# Fitting a nanobody to a bacterial HPt domain

An arginine stands out from one helix of this bacterial HPt domain-containing protein, next to a stretch of leucines, valines and phenylalanines. This mostly helical surface is the site for our binder, a 115-residue nanobody.

Target: MASLSSEPRITAPALDRPIDLVHLSRVAFGDRALEREVLGLFMRQSAIQLDRLKGARTAQTFGVAAHTLKGSALGIGAQHVAIIAAEAEALAGQHDTAEAFEVLARLEARVAESHLYISQLLAGGH

Starting nanobody: QVQLVESGGGLVQAGGSLRLSCAASGFTSIPFWMYWYRQAPGKEREWVAAIMLFGLYTEYADSVKGRFTISRDNAKNTVYLQMNSLKPEDTAVYYCYVEDDEEYWGQGTQVTVSA

The two are predicted to dock like this:
């Protein structure tokens, strides 16, 4: 019910969802077909960038992939992914360290979380 | 086959404006991100601007914020870079870039800003 009748005071991740559906609806002007298309494309894009992060051999390659994933996530309201992608971006100069590998593991978990959530949305036709 | 074709480069006086275009073809789906990069003589290629699908998000390098505007026409699968208040330091070859399973680069268009 609340997710169908959005109000300004329900703006933050009060429900801690992987995708901020209020944000997505606003940028898509309530067009559900556009929302679904963008969500599907985000799953593909986030998988590509995560693979590039995991295979990165330079600070530059690592930094670009993290930055791109962060921007993609911000654009569609995937705030959990965006937060960890920003942490990864900050570690680009240390991409070959245990700290960077730990951040990537957390990032992978958030990307997987977002993919499962999106898959449920697209399959359910909510 | 995937092709990126830039156009709109040229010679312009400082303070002037120029609009670059990049026509993309051969993609099986609309590219999620489209980018402009540039390379000045003797320098490494640098990112300039990015635009997300349907214009949902844009981002700019600090050196061009407020002067350059990226936009895209999804129907024409074309990305634009409107460059205003041009400076001699904006002189470079400007490249269109699309990231998908592979990296795709255009051949570039020369922008020259005279004092």
């Amino acid at each position: 019910m609340a997710s169908l009748s959005s109000e300004p005071r329900i703006t933050a991740p009060a429900l801690d969802r992987p995708i901020d559906l209020v944000h997505l609806s606003r940028v898509a002007f309530g067009d559900r077909a556009l929302e679904r298309e963008v969500l599907g494309l985000f799953m593909r894009q986030s998988a590509i960038q995560l693979d590039r992060l995991k295979g990165a051999r330079t600070a530059q390659t690592f930094g670009v992939a993290a930055h791109t994933l962060k921007g993609s996530a911000l654009g569609i309201g995937a705030q959990h992914v965006a937060i960890i992608a920003a942490e990864a971006e900050a570690l680009a100069g240390q991409h070959d360290t245990a700290e960077a590998f730990e951040v990537l593991a957390r990032l992978e978990a958030r990307v997987a979380e977002s993919h499962l959530y999106i898959s449920q949305l697209l399959a359910g036709g909510h | 086959q995937v092709q990126l074709v830039e156009s709109g480069g040229g010679l312009v006086q400082a303070g002037g404006s120029l609009r670059l275009s990049c026509a993309a073809s051969g993609f099986t789906s609309i590219p999620f991100w489209m980018y402009w990069y540039r390379q000045a003589p003797g320098k490494e290629r640098e990112w300039v601007a990015a635009i997300m699908l349907f214009g949902l998000y844009t981002e700019y390098a600090d050196s061009v914020k407020g002067r350059f505007t990226i936009s895209r026409d999804n129907a024409k699968n074309t990305v634009y870079l409107q460059m205003n208040s041009l400076k001699p330091e904006d002189t470079a070859v400007y490249y269109c870039y699309v990231e998908d399973d592979e990296e795709y680069w255009g051949q570039g268009t020369q922008v020259t800003v005279s004092a």

Residues are numbered sequentially along each chain, not by an antibody scheme. All structures and binding effects here come from computation, not experiment. Each design is built from, and compared with, the best design so far.

## CDR2 and the polar rim

Problem 1. What does Leu56→Pro/Tyr57→Gln in the nanobody's CDR2 do?

Solution. Predicted affinity decreases sharply, and no reliable binding pose emerges. In the starting design, Leu56 rests on target Val27, and Tyr57 lies over target Gly71 and Gly75. Glycines leave room for a flat ring, which glutamine probably replaces poorly, though proline may also distort the loop.

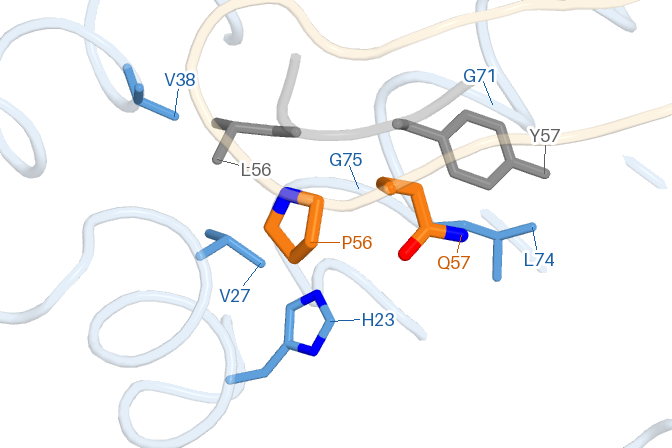
Leu56→Pro/Tyr57→Gln near target Val27, Gly71 and Gly75, with old side chains gray, new ones orange and target residues blue. These views use one predicted model apiece and draw its polar contacts as dashes; some don't hold up in repeat predictions, and the text doesn't count them.

Problem 2. How does the nanobody fare with Glu59→Val/Asp100→Gly?

Solution. Computed binding goes far down, leaving the pose uncertain. Glu59 in CDR2 normally hydrogen-bonds to target His67, and Asp100 in CDR3 forms a salt bridge with target Arg44. Neither replacement can make these polar interactions, and either loss could be responsible.

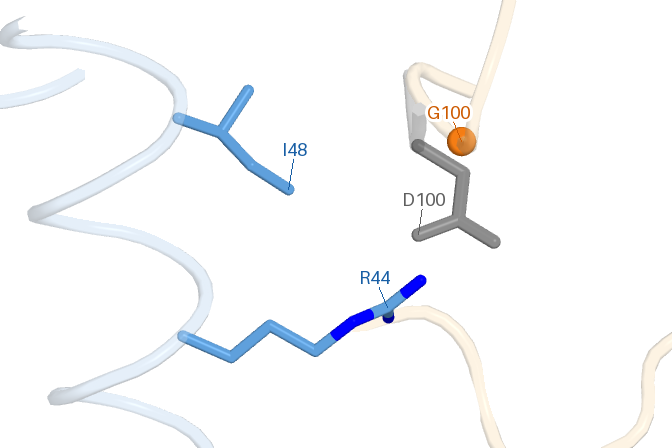
Asp100→Gly laid onto the earlier pose, beside target Arg44 and Ile48.

Problem 3. What follows from Phe32→Ile/Asp100→Leu?

Solution. Predicted affinity falls steeply, with no dependable pose. Phe32 in CDR1 spans target Leu41, Phe42, Gln45 and Ser72, a reach that the shorter, branched isoleucine is unlikely to match. Leucine at 100, meanwhile, offers target Arg44 no countercharge.

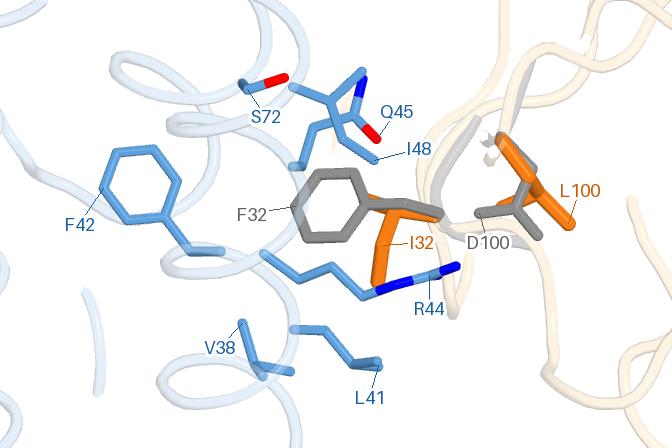
Phe32→Ile/Asp100→Leu laid onto the earlier pose, near target Leu41, Phe42, Arg44 and Gln45.

Problem 4. What is the effect of Leu53→Val/Asp101→Glu?

Solution. Computed binding goes up greatly, and both mutations are carried forward. Valine in CDR2 keeps leucine's contact with target Leu41, and glutamate in CDR3 keeps the salt bridge to target Arg44. Binder Phe54 gains target Glu37, while binder Trp33 loses target Gln45. A smaller hydrophobic residue and a longer acid may seat the loops better, but such similar contacts do not explain the size of the gain.

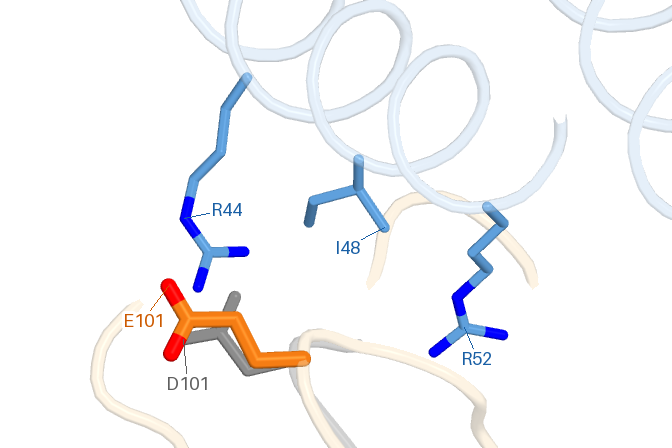
Asp101→Glu beside target Arg44, Ile48 and Arg52.

Problem 5. Where does Ala50→Asn/Glu99→Gln take the design?

Solution. Predicted affinity increases, making this the best design so far. Position 50 in CDR2 has no lasting target contact before or after. In CDR3, Gln99 gives up glutamate's salt bridge with target Arg52 but still lies against it, and hydrogen-bonds to target Gln49. Binder Tyr57 and Glu101 gain target Leu74 and Ile48, respectively, while Asp100 loses a backbone hydrogen bond to Arg52. An amide, able to donate and accept hydrogen bonds, may suit this rim, although Asn50 could contribute indirectly.

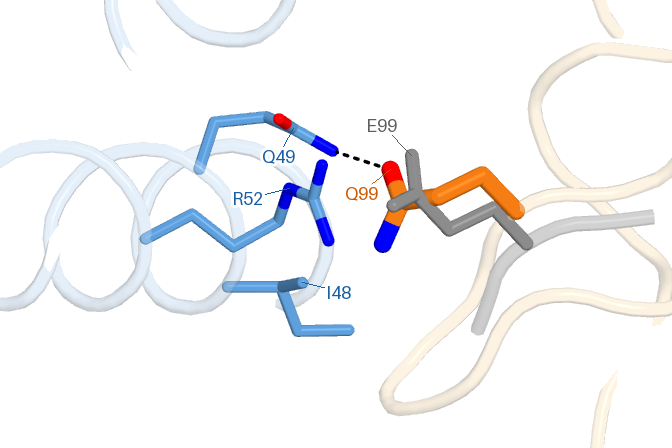
Glu99→Gln beside target Ile48, Gln49 and Arg52.

## Around the hydrophobic patch

Problem 6. How does CDR2 respond to Val53→Met/Phe54→Tyr?

Solution. Computed binding drops a long way. Met53 still meets target Leu41, but where Phe54 touches target Leu34, Glu37 and Val38, tyrosine keeps only Leu34. Binder Phe32 loses target Phe42, and binder Tyr35, Tyr37 and Trp47 pick up target Thr68, Val64 and His67. The longer side chain or the added hydroxyl may push CDR2 out of its seat.

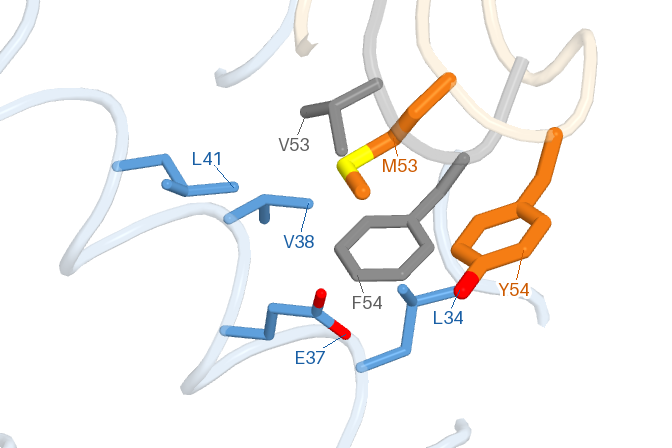
Val53→Met/Phe54→Tyr near target Leu34, Glu37, Val38 and Leu41.

Problem 7. What happens with Met52→Ser/Asp100→Tyr?

Solution. There is a large decrease in predicted affinity, and the nanobody has no convincing placement. Met52 in CDR2 covers target Gly75, which serine is probably too short to do. Tyrosine cannot reproduce the salt bridge from Asp100 to target Arg44, so both mutations are suspects.

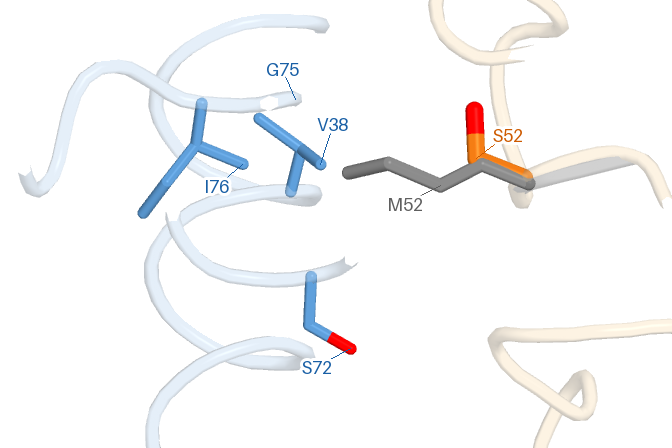
Met52→Ser laid onto the earlier pose, near target Ser72, Gly75 and Ile76.

Problem 8. What comes of Phe32→Leu/Val53→Leu?

Solution. Computed binding goes down heavily. Leu32 keeps target Leu41 and Gln45 and adds Val38, but loses Phe42 and Ser72. Leu53 leaves target Leu41 and only grazes Leu34, while binder Phe54 and Leu56 both lose Val38. Leucine at 53 does reach Leu41 in the starting design, so the missing ring at 32 may be part of the disturbance.

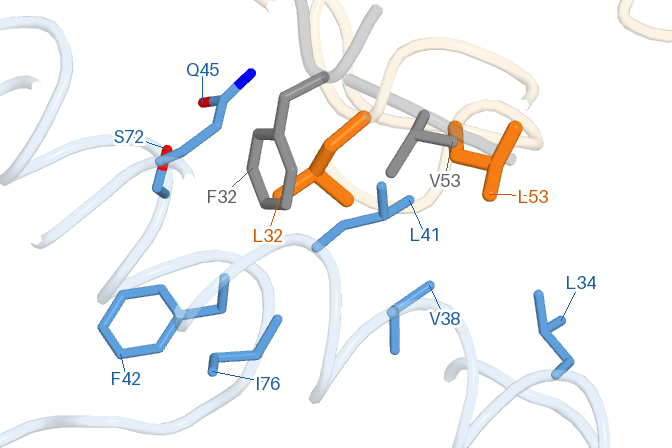
Phe32→Leu/Val53→Leu near target Leu34, Val38, Leu41 and Phe42.

Problem 9. What does Leu56→Ile/Asp100→Glu change?

Solution. Predicted affinity is essentially unchanged, and neither mutation is kept. Ile56 holds leucine's contacts with target Val27 and Val38 and adds Gly75, while binder Met52 gains target Ser72. Glu100 preserves the salt bridge to target Arg44. Keeping the chemistry at both positions seems to be tolerated, but the extra contacts bring no evident benefit.

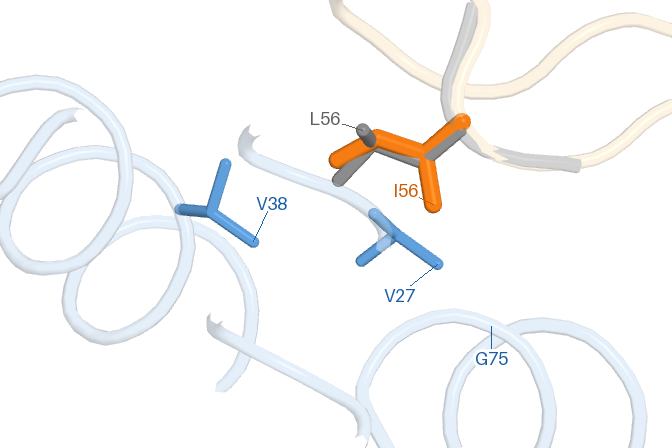
Leu56→Ile beside target Val27, Val38 and Gly75.

Problem 10. How does Phe54→Leu/Gly55→Pro in CDR2 compare?

Solution. Computed binding goes up, and this becomes the best design so far. Leu54 gives up target Glu37, keeps Leu34 and Val38, and adds Val27, Ala28 and Ile76, an entirely nonpolar set of neighbours. Pro55, like the glycine, makes no persistent target contact. Binder Val53 gains target Val38 and Met52 gains Ser72. Tyr57 trades target Gly71 for a hydrogen bond to His23, and Leu56 leaves Val27 and Val38. Leucine probably nestles deeper than the rigid ring, and proline may steady the turn, but their shares cannot be separated.

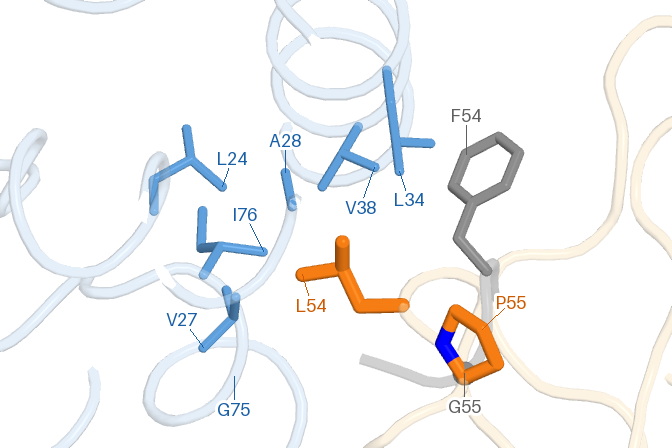
Phe54→Leu/Gly55→Pro near target Val27, Ala28, Leu34, Val38 and Ile76.

## CDR1 and the neighbouring loops

Problem 11. What is the result of Phe32→Tyr/Trp33→Ser in CDR1?

Solution. Predicted affinity decreases greatly. Tyr32 retains target Leu41 and Ser72 but not Phe42 or Gln45. Trp33 lies on target Gly71 and hydrogen-bonds to Ser72, whereas serine holds no stable contact. The nanobody shifts, its Val53 leaving target Val38 and Leu41 as its Tyr35, Tyr37 and Trp47 meet the target around His67. The two original rings probably help fix the orientation.

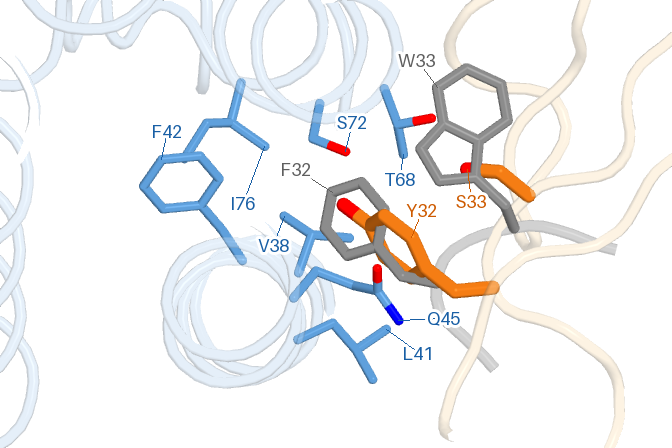
Phe32→Tyr/Trp33→Ser near target Leu41, Phe42, Gln45 and Ser72.

Problem 12. How does Trp33→Thr/Asp100→Ile turn out?

Solution. Computed binding goes down by a wide margin. Thr33 keeps neither of tryptophan's contacts with target Gly71 and Ser72. Ile100 merely brushes target Gln45 and Ile48 in place of the Arg44 salt bridge. The pose moves, and binder Val53 and Leu54 lose target Val38. Threonine has a hydroxyl but presumably lacks the reach and flat surface of tryptophan, and the lost charge may add to the damage.

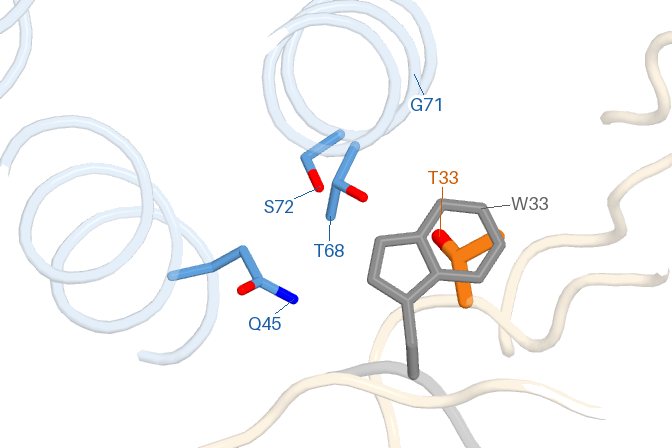
Trp33→Thr beside target Thr68, Gly71 and Ser72.

Problem 13. What do we get from Ile30→Leu/Leu54→Arg?

Solution. The decrease in predicted affinity is large. Leucine at 30 in CDR1 loses isoleucine's contact with target Leu41. Arg54 only skims target Leu34 and Val38, abandoning the rest of Leu54's pocket. The nanobody slides, taking its Phe32 from target Phe42, Gln45 and Ser72 toward Glu37 and Val38. A charge is costly to bury among nonpolar residues, making arginine the likelier cause, though it is not tested alone.

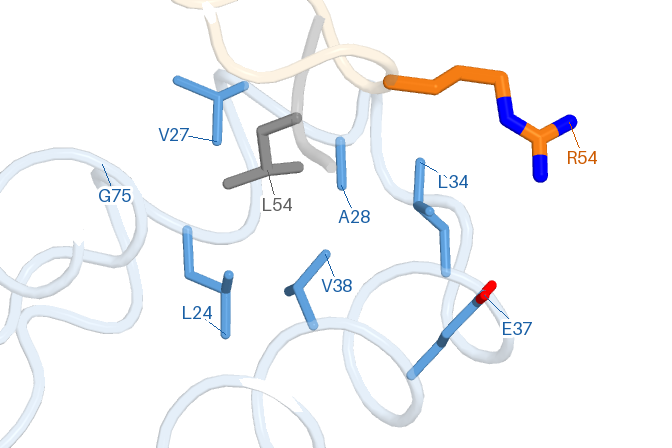
Leu54→Arg near target Val27, Ala28, Leu34 and Val38.

Problem 14. What does Val53→Trp/Tyr57→Trp do in CDR2?

Solution. Computed binding plunges, and no trustworthy pose remains. Val53 fits against target Val38 and Leu41, where tryptophan may be too bulky. Tyr57 rests on target Val27 and Gly75 and hydrogen-bonds to His23 and the Gly75 backbone. Tryptophan is also aromatic, but is unlikely to reproduce that bonding geometry.

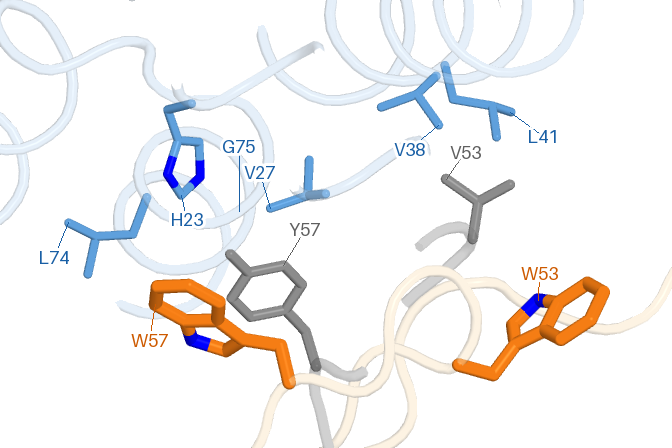
Val53→Trp/Tyr57→Trp near target His23, Val38, Leu41 and Gly75.

Problem 15. How does CDR1 take Phe32→His/Tyr35→Leu?

Solution. Predicted affinity decreases steeply. Of Phe32's target partners, histidine keeps only Leu41. Position 35 stays marginal, with tyrosine grazing target Thr68 and leucine grazing His67 and Thr68. The nanobody changes position, its Val53 losing target Val38 and Leu41 and its Leu54 losing Ala28. A smaller, more polar ring probably suits the Leu41 and Phe42 surface poorly, though Leu35 may play a part.

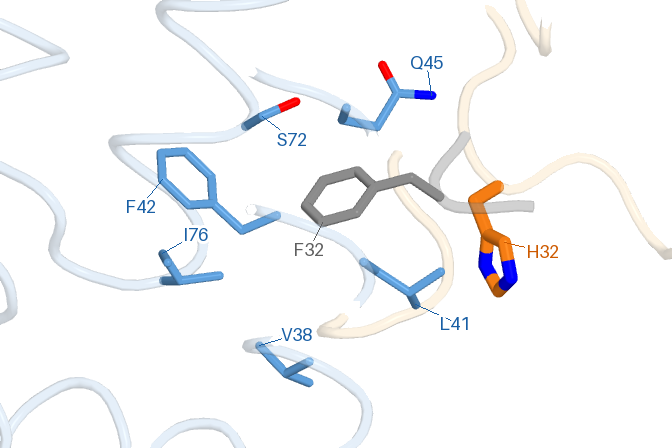
Phe32→His beside target Leu41, Phe42, Gln45 and Ser72.

## The whole interface

The best design overall is design 10, carrying Ala50→Asn/Leu53→Val/Phe54→Leu/Gly55→Pro/Glu99→Gln/Asp101→Glu. Its predicted affinity is far higher than that of the start, and its interface is modelled with confidence.

Final nanobody: QVQLVESGGGLVQAGGSLRLSCAASGFTSIPFWMYWYRQAPGKEREWVANIMVLPLYTEYADSVKGRFTISRDNAKNTVYLQMNSLKPEDTAVYYCYVQDEEEYWGQGTQVTVSA

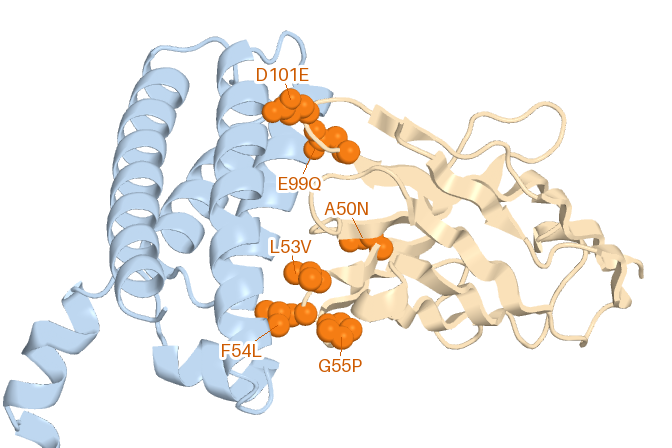
The final complex, with the target pale blue, the binder pale orange and side chains that differ from the start as orange spheres.

What does this target want? Since the mutations come in pairs, preferences at single positions are inferences. In CDR1, the predictions favor Phe32 against target Leu41 and Phe42, and Trp33 over target Gly71 and Ser72. Every design replacing either has much lower computed binding.

In CDR2, they favor compact hydrophobic side chains: Val53 on target Val38 and Leu41, and Leu54 in the pocket lined by Val27, Ala28, Leu34, Val38 and Ile76, with Pro55 alongside. Binder Met52 and Tyr57 cover target Gly75, while Tyr57 and Glu59 hydrogen-bond to target His23 and His67, respectively.

In CDR3, they favor acids at 100 and 101 facing target Arg44, with either aspartate or glutamate at 100 and glutamate at 101. Neutral Gln99 serves target Gln49 and Arg52.

The changes to avoid, on these predictions, are added bulk at binder position 53, a hydroxyl or charge at 54, replacing the rings at 32, 33 or 57, and removing the acid at 100.